# An antibody Fv at the helix and strands of acylphosphatase

Target, acylphosphatase from Gammaproteobacteria: MRALRFAVFGRVQGVGFRAFTRRVALRHSLVGWARNCSDGSVDILLVGDRETIEKARADILRGPALSRVERSAALPTPTALPTSDFEVG

Starting Fv: VH: EVQLVQSGPEVKKPGASIKVSCRASGYSFELYSITWVRQAPGQGLEWMGWIFPLLGTTNSAQKFQGRVTMTTDTSTSTAYMEVRSLRSDDTAVYYCAREDEYDDEGDLKDYWGQGTLVTVSS VL: DIVMTQSPLSLPVTLGQPASISCRSSRGLQLSGGYTLLNWFQQRPGQSPRRLIHNVSNRVSGVPDRFSGSGSRTDFTLKISRVEAEDVGVYYCMQQHELRSTFGQGTKVEIK

Backbone model:
Amino acid sequence: MRALRFAVFGRVQGVGFRAFTRRVALRHSLVGWARNCSDGSVDILLVGDRETIEKARADILRGPALSRVERSAALPTPTALPTSDFEVG
Amino acid sequence: EVQLVQSGPEVKKPGASIKVSCRASGYSFELYSITWVRQAPGQGLEWMGWIFPLLGTTNSAQKFQGRVTMTTDTSTSTAYMEVRSLRSDDTAVYYCAREDEYDDEGDLKDYWGQGTLVTVSS
Amino acid sequence: DIVMTQSPLSLPVTLGQPASISCRSSRGLQLSGGYTLLNWFQQRPGQSPRRLIHNVSNRVSGVPDRFSGSGSRTDFTLKISRVEAEDVGVYYCMQQHELRSTFGQGTKVEIK
């Protein structure tokens, strides 16, 4: 079991990005979250198999039609990882 | 092992353009962004821009918009950064850096090219 | 863009003494979960920059524990508890909170 956390920047809030991210994550059987940040970025945590996480991340970075991901940055993973569900916040 | 190898130093005249290459190896090139940073002699680091190879999306610092083009060639795992209409104050070492990541032990890894000196002189 | 302002710009230090470098951002830096994408880089003479600290206070693996970072919102500090000869170089803070990352001006640390 691995975790990957990253922030995405660009036109990523108010465009259905978090709901899209949840759909991708659940399709890959991943748990975690997608959270809006006050700086306009989205904080994403993916928990699951490393190969699956990388595939999901690639799909997430494509984004839904009204979005534009323009940068990402690695974030430290939390010590306590979620074990179920994918939160949108 | 992740490596970024940049093209060699160049001397250019004002008004010319320069295209610096950054050849990546040791990872899935298209899945990680490349950042460009420059440093004029005796001066600090200056963030120039970012490219995500999978989508070809870019963002650059405001002062470089209109003069800087970032591209990639995924078949050769190479990123390119071009500065047009060079001025003497574009003399700098230009660095590429791959998006950082946490390894399996939780340590942060980042990866920088060796730098490319571009000298703009009449 | 977020402006990062370092102080001092030049810092001569006696070997074995502490050093402290300040970095102030023009806007508050924060993400949900309490993380702040504030980094410190070291550039030794003739070398590429290397990251020392990420997330305000987290040392990169292999960085000596004499380096520590602290701060929140707009005010951040890098401390070297006991300066060694190998610590000579230029130190930069850098933020990754907006579409465009920005560096501070740099602080040149040298042995006096």

The site spans a target helix carrying Arg57, Ala58, Leu61 and Arg62, a strand from Arg68 to Ala74, and the loop residues Leu75 and Pro76. At the start, CDR-H1 and CDR-H2 cover the helix, CDR-L3 meets Glu70 and Arg71, and CDR-H3 and CDR-L1 converge near Pro76.

Binder residues carry a VH or VL label, and unlabeled residues belong to the target. Numbering is sequential along each chain. Every structure here, like every gain or loss in binding, is computed rather than measured. Each design is built on the best one so far, called the parent.

## CDR-H3 and CDR-L1 at the end of the strand

The VH D100W variant is predicted to leave the Fv better able to bind the target. The aspartate only grazes Ala74, whereas the tryptophan lies against Ala73 and Ala74 and hydrogen-bonds to the Ala74 backbone. Small alanine side chains probably leave a flat, accessible surface that suits an indole better than a carboxylate. This design becomes the parent.

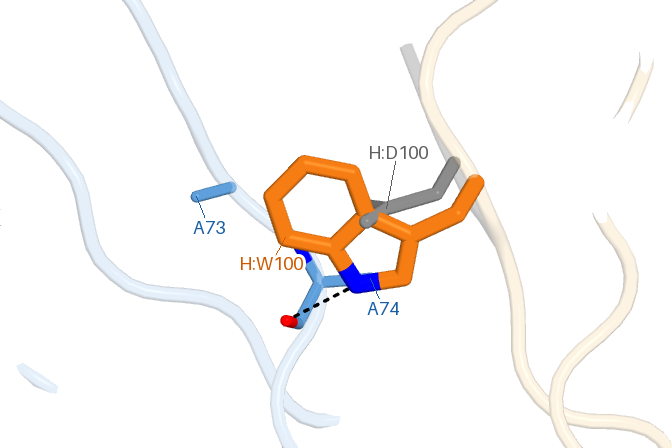
VH D100W beside Ala73 and Ala74, with the old side chain gray, the new one orange and target residues blue. Throughout, dashed lines are the polar contacts of just the one model drawn; a bond that most other predictions lack is treated as absent in the text.

Given VL S32L and VL Y35K, the model expects sharply diminished binding. The serine contacts Cys37 and hydrogen-bonds to the Ser38 backbone, while leucine, lacking a hydroxyl, meets Ala7 and Phe9 instead. The lysine rests on Pro76, where the tyrosine covers Leu75. Losing either the polar anchor or the aromatic cover could be responsible, and neither edit is kept.

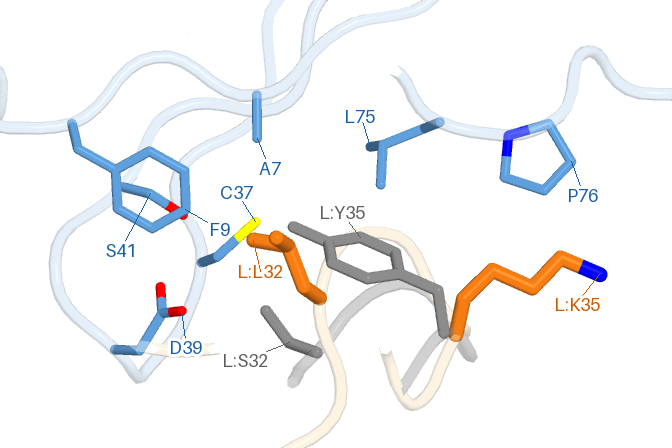
VL S32L and VL Y35K with Ala7, Phe9, Cys37, Leu75 and Pro76.

VL L37Q is computed to be strongly unfavorable against this target. The leucine sits just within reach of Ala73 and Leu75, and with glutamine the complex has no reliable predicted arrangement. A polar amide may suit this nonpolar patch poorly, though there are no new contacts to confirm it. The parent stands.

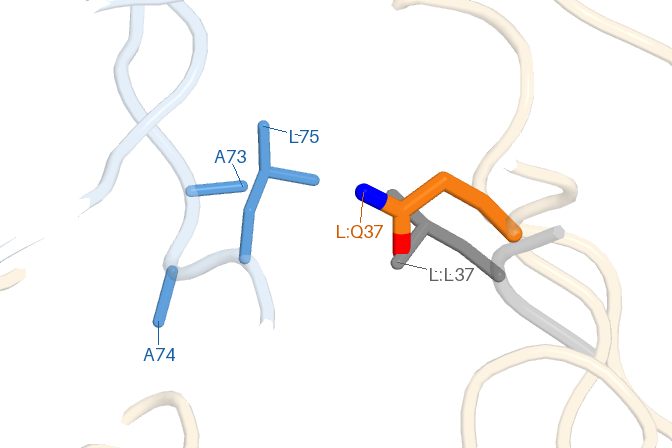
VL L37Q near Ala73, Ala74 and Leu75.

In terms of predicted binding, VH Y32F with VH W100D is a step backward from the parent. VH position 32 stays peripheral, skimming Glu54 and Arg57 as tyrosine and only Arg57 as phenylalanine. The returning aspartate gives up the alanine packing and the bond to the Ala74 backbone. That undoes the earlier gain, making it the likelier cause, and both edits are dropped.

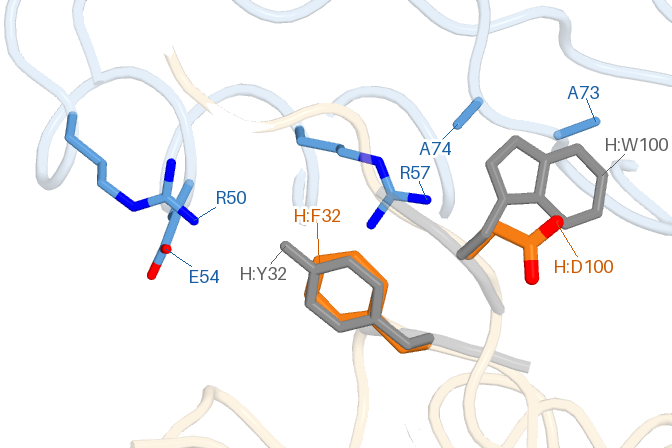
VH W100D and VH Y32F with Glu54, Arg57, Ala73 and Ala74.

## The helix and its surroundings

The variant with VH L31I and VL L31M is expected to be less able to bind. Both positions keep their contacts: VH Ile31 has the same backbone bond to Arg57 and packing against Ala58, and VL Met31 still meets Asp39. Elsewhere, VH Trp100 loses Ala73 and its hydrogen bond, and VL Ser32 leaves Cys37, while VL Tyr35 and VL Leu37 gain packing. The cost may therefore be indirect. The parent is unchanged.

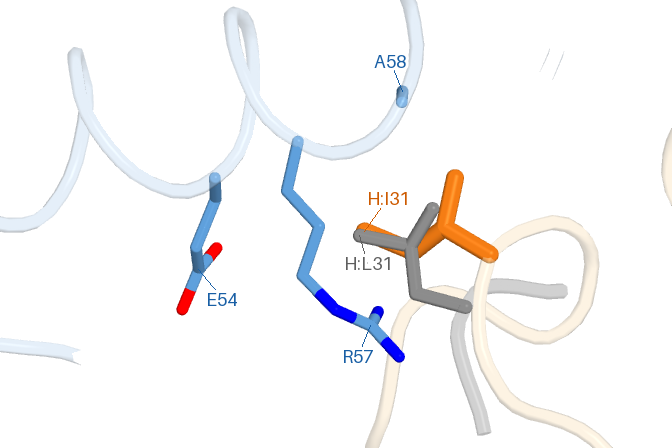
VH L31I beside Glu54, Arg57 and Ala58.

With VH L55I, the model expects much weaker binding. Leucine nestles against Arg62 and Val69, but isoleucine only brushes these and Leu61. The two isomers have similar size and hydrophobicity, so the difference probably lies in how this particular shape fits between helix and strand. Leucine stays in the parent.

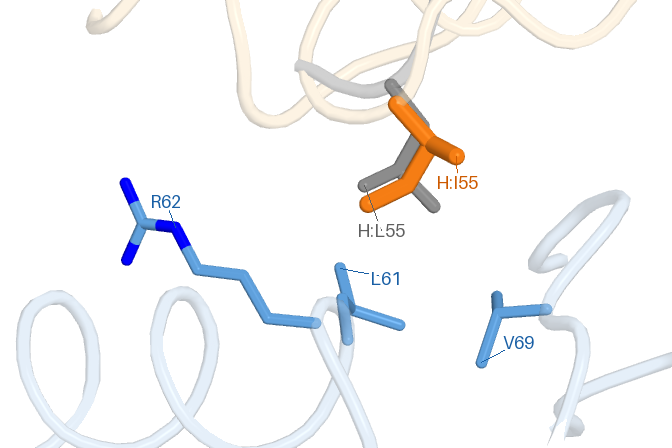
VH L55I among Leu61, Arg62 and Val69.

For VH L54I together with VL L31Y, the prediction is favorable. VH Ile54 covers Ala58, Leu61 and Arg62 as the leucine does, and VL Tyr31 retains the contact with Asp39. Nearby, VH Phe52 gains Arg71 and VH Leu55 gains Leu61, while VH Trp50 loses Glu70. CDR-H2 may settle more snugly, but the contacts do not show which edit helps. Both are carried forward.

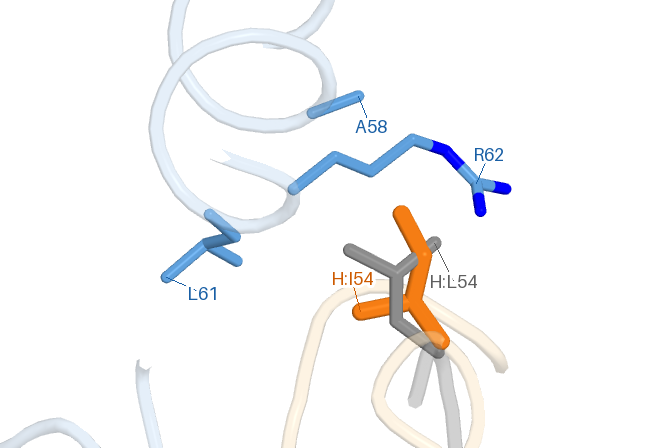
VH L54I against Ala58, Leu61 and Arg62.

In modelled binding, the combination of VH L31R, VL H97D and VL E98Y falls far behind the parent. The arginine trades packing against Glu54 for a salt bridge, and VH Ser28 loses its bond to that residue. VL Tyr98 keeps the backbone bond to Arg71 and adds Phe9, but VL Asp97 loses its own bond to Arg71, and VL Leu99 also lets go of it. Those losses may outweigh the new contacts, which include a salt bridge from VH Asp104 to Arg50. None of the edits is kept.

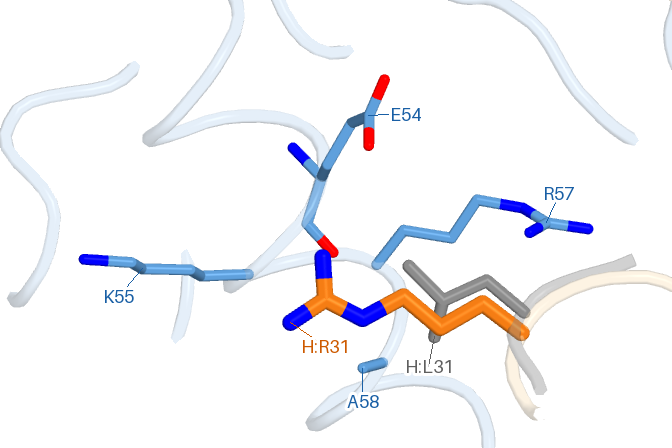
VH L31R with Glu54, Lys55, Arg57 and Ala58.

## CDR-H2 and CDR-H3 along the strand

VH F52N, VH L55I and VH T57S are predicted to leave the Fv far less able to bind. The phenylalanine spans Leu61, Arg71 and Ser72, whereas asparagine hardly reaches Val69 and Glu70. The isoleucine keeps Leu61 and Val69 but loses Glu70, and the serine lacks the threonine's bond to the Glu70 backbone. CDR-H2 seems to lose much of its hold on the strand, and the design is set aside.

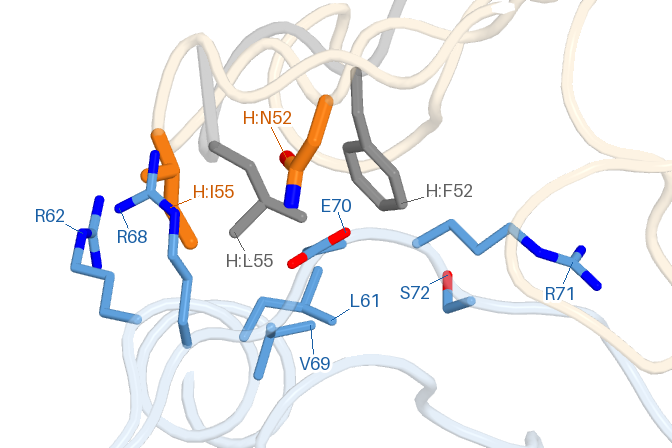
VH L55I and VH F52N with Leu61, Arg62 and the strand from Arg68 to Ser72.

Given VH E99L, VH Y102E and VH D104G, binding is expected to diminish. The leucine has no lasting contact to replace the salt bridge to Arg57 and hydrogen bond to Ser72. VH Glu102 reaches Leu4 and pairs with Arg50, abandoning the tyrosine's cover of Ala74 to Pro76. Glycine loses the bonds to the Met1 and Arg2 backbone, and VH Trp100 also comes off the alanines. The new charge pair apparently cannot repay all this, so the parent remains.

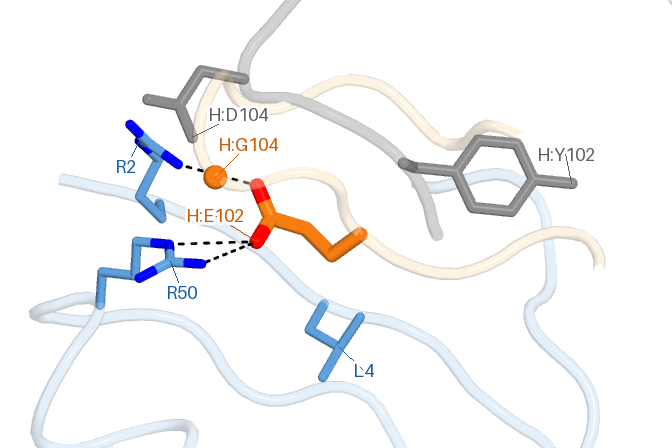
VH Y102E and VH D104G near Arg2, Leu4 and Arg50, with the old binder overlaid on the new pose.

VH T57S, VH W100D and VL H97Y are computed to be very unfavorable together. In the parent, these positions hydrogen-bond to Glu70, Ala74 and Arg71, respectively. The variant cannot be placed on the target with confidence, so its contacts are unknown. Disturbing several anchors on one strand is a plausible cause, and the edits are discarded.

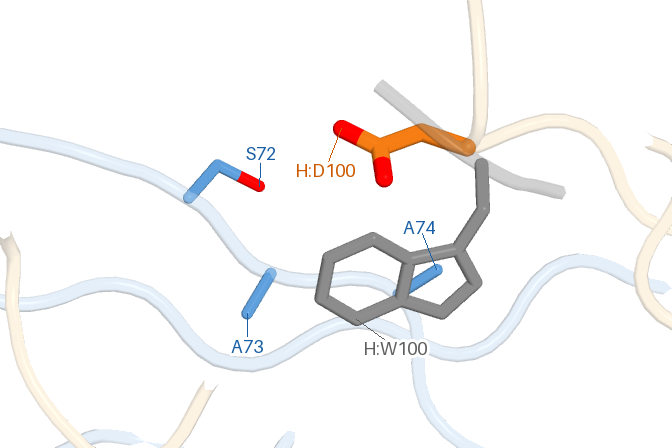
VH W100D beside Ser72, Ala73 and Ala74.

For predicted binding, VH L55F with VL S32E and VL L37M is a large step backward. The phenylalanine exchanges Glu70 for Arg62, the glutamate keeps only the backbone part of the serine's bonding to Ser38, and the methionine closes in on Leu75. Despite some gains elsewhere, VH Ser28 and VH Leu31 lose Glu54, and VH Ile54 loses Ala58. The larger ring may shift VH on the helix, although this design does not isolate it. The parent is retained.

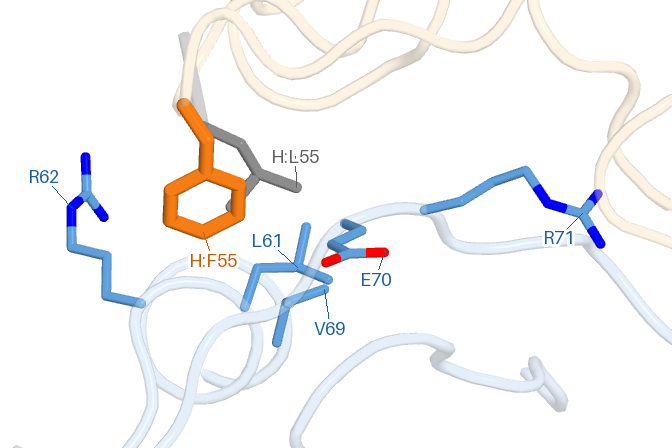
VH L55F among Leu61, Arg62, Val69 and Glu70.

## The VL loops and the helix–strand junction

The variant with VL L37F and VL E98G is predicted to be better able to bind. Phenylalanine turns the leucine's marginal approach to Ala73 and Leu75 into packing. Glycine preserves the bond to Arg71, which uses the binder's backbone and needs no side chain. VH Glu99 loses its bond to Ser72, and VL His97 its bond to Arg71. Fuller nonpolar cover would fit the poor result with glutamine at VL position 37, but either edit may contribute. Both enter the parent.

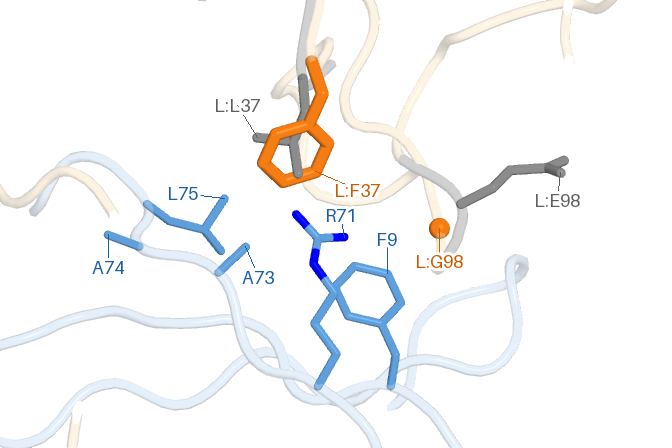
VL L37F and VL E98G with Phe9, Arg71, Ala73 and Leu75.

Given VH S28T, VH Y32L and VH L55V, the model expects improved binding. Local contacts do not explain it: threonine loses the serine's bond to Glu54, VH position 32 remains marginal, and valine only skims Leu61, Arg62 and Val69, where leucine lies against Leu61, Val69 and Glu70. Elsewhere, VH Glu30 gains a salt bridge to Arg62 and VH Trp50 regains Glu70. VH Leu31 swaps its bond to Arg57 for packing, and CDR-H3 loses some contact with Ala74. The edits may let VH reseat as a whole, and all three are carried forward.

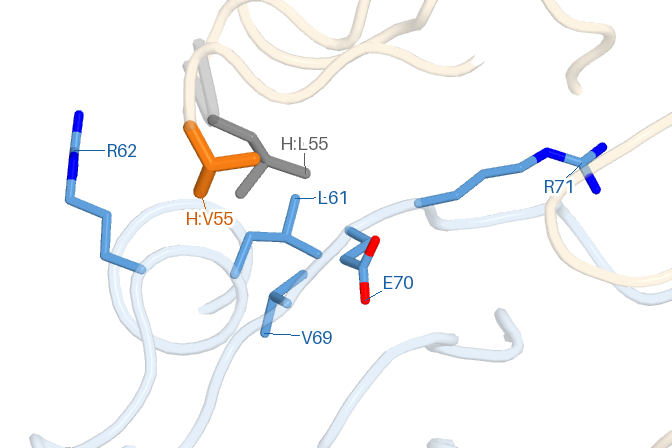
VH L55V near Leu61, Arg62, Val69 and Glu70.

For VH E99M with VL S32G, the prediction is strongly unfavorable. The glutamate pairs with Arg71 in this parent, and methionine finds no stable partner. Glycine removes the hydroxyl from a serine that hydrogen-bonds to Asp39 and Ser41. VH Phe52 and VH Thr57 also shift from Arg71 and Glu70 toward Val69. The missing polar anchors probably account for the loss, and neither edit is adopted.

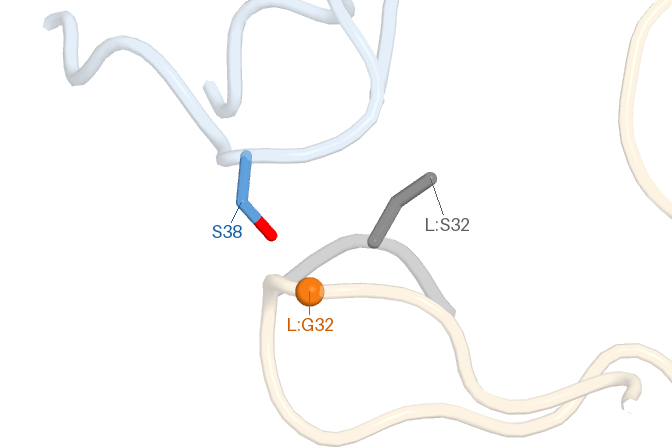
VL S32G beside Ser38, with the old binder overlaid on the new pose.

In computed binding, VH F52R with VH V55I and VL Y35W is a major setback from the parent. The arginine keeps Arg71 but loses the phenylalanine's contacts with Leu61 and Ser72. The isoleucine reaches Arg62, and the tryptophan covers Leu75 and Pro76 as the tyrosine does. VH Thr57 loses Glu70, and the salt bridge from VH Glu99 to Arg71 disappears, perhaps disturbed by the added positive charge. The parent stands.

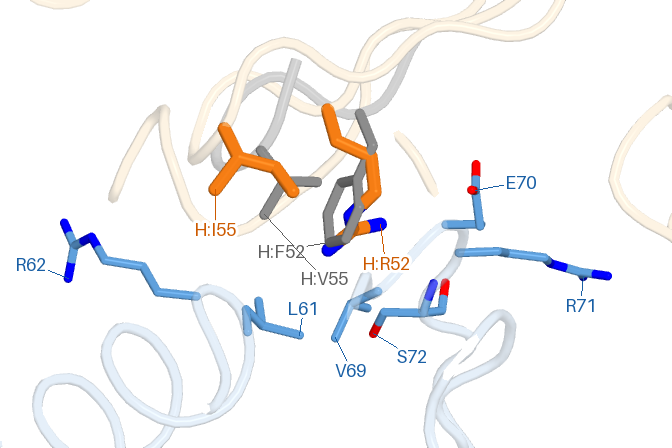
VH F52R and VH V55I with Leu61, Arg62, Glu70, Arg71 and Ser72.

VH F52W, VL S32Q and VL L99F are expected to leave the Fv much less able to bind. The tryptophan adds Val69 and Glu70 to its position's contacts, and VL Phe99 adds Phe9 and Arg71. However, the glutamine moves from Asp39 and Ser41 to Cys37 and the Ser38 backbone, and VH Glu99 again loses Arg71. Broader packing apparently does not make up for displaced polar contacts, and these edits are dropped.

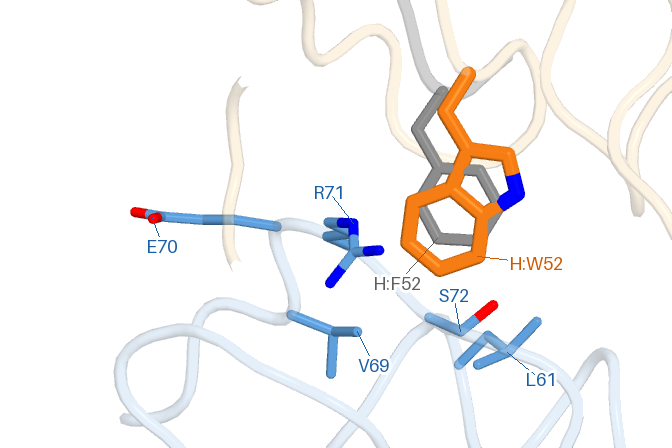
VH F52W against Leu61 and the strand from Val69 to Ser72.

## The whole interface

The best design carries S28T, Y32L, L54I, L55V and D100W in VH, and L31Y, L37F and E98G in VL. It is predicted to bind far better than the starting Fv, and its interface is modelled with confidence.

Final Fv: VH: EVQLVQSGPEVKKPGASIKVSCRASGYTFELLSITWVRQAPGQGLEWMGWIFPIVGTTNSAQKFQGRVTMTTDTSTSTAYMEVRSLRSDDTAVYYCAREWEYDDEGDLKDYWGQGTLVTVSS VL: DIVMTQSPLSLPVTLGQPASISCRSSRGLQYSGGYTFLNWFQQRPGQSPRRLIHNVSNRVSGVPDRFSGSGSRTDFTLKISRVEAEDVGVYYCMQQHGLRSTFGQGTKVEIK

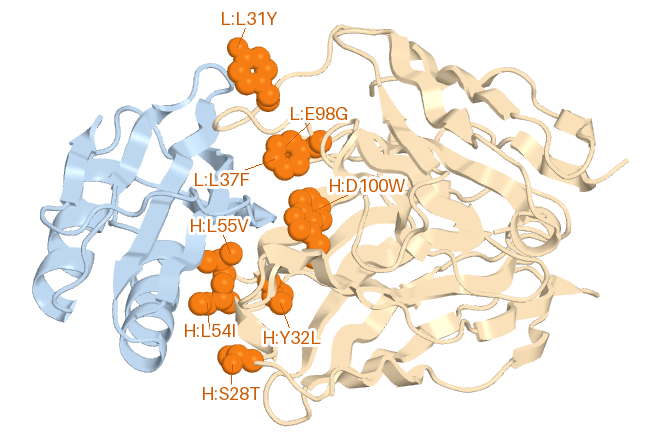
The final complex, with the target pale blue, the binder pale orange and side chains that differ from the start as orange spheres.

The predictions favor aromatic cover over the nonpolar stretch from Ala73 to Pro76, supplied by VH Trp100, VH Tyr102, VL Tyr35 and VL Phe37. Of the gains, only the tryptophan's is shown by a lone edit. On the helix and adjoining strand, they favor aliphatic side chains at VH positions 31 and 54, alongside VH Trp50 and VH Phe52. VH position 55 is sensitive without following a simple size rule: leucine and valine appear in favored designs, while isoleucine and phenylalanine appear only in disfavored ones.

Around this packing, the favored design places acids opposite target arginines: VH Glu30 at Arg62, VH Glu99 at Arg71, VH Glu101 at Arg57, and VH Asp104 at Arg2 and Arg50. Small hydroxyl residues add hydrogen bonds, VH Thr57 to the Glu70 backbone and VL Ser32 to Asp39 and Ser41, while the CDR-L3 backbone holds Arg71.

The predictions argue against aspartate at VH position 100 and glutamine at VL position 37. On the weaker evidence of combined edits, they also discourage replacing VH Phe52, VH Thr57, VH Glu99 or VL Ser32, and adding bulk or charge that displaces the anchors along the strand.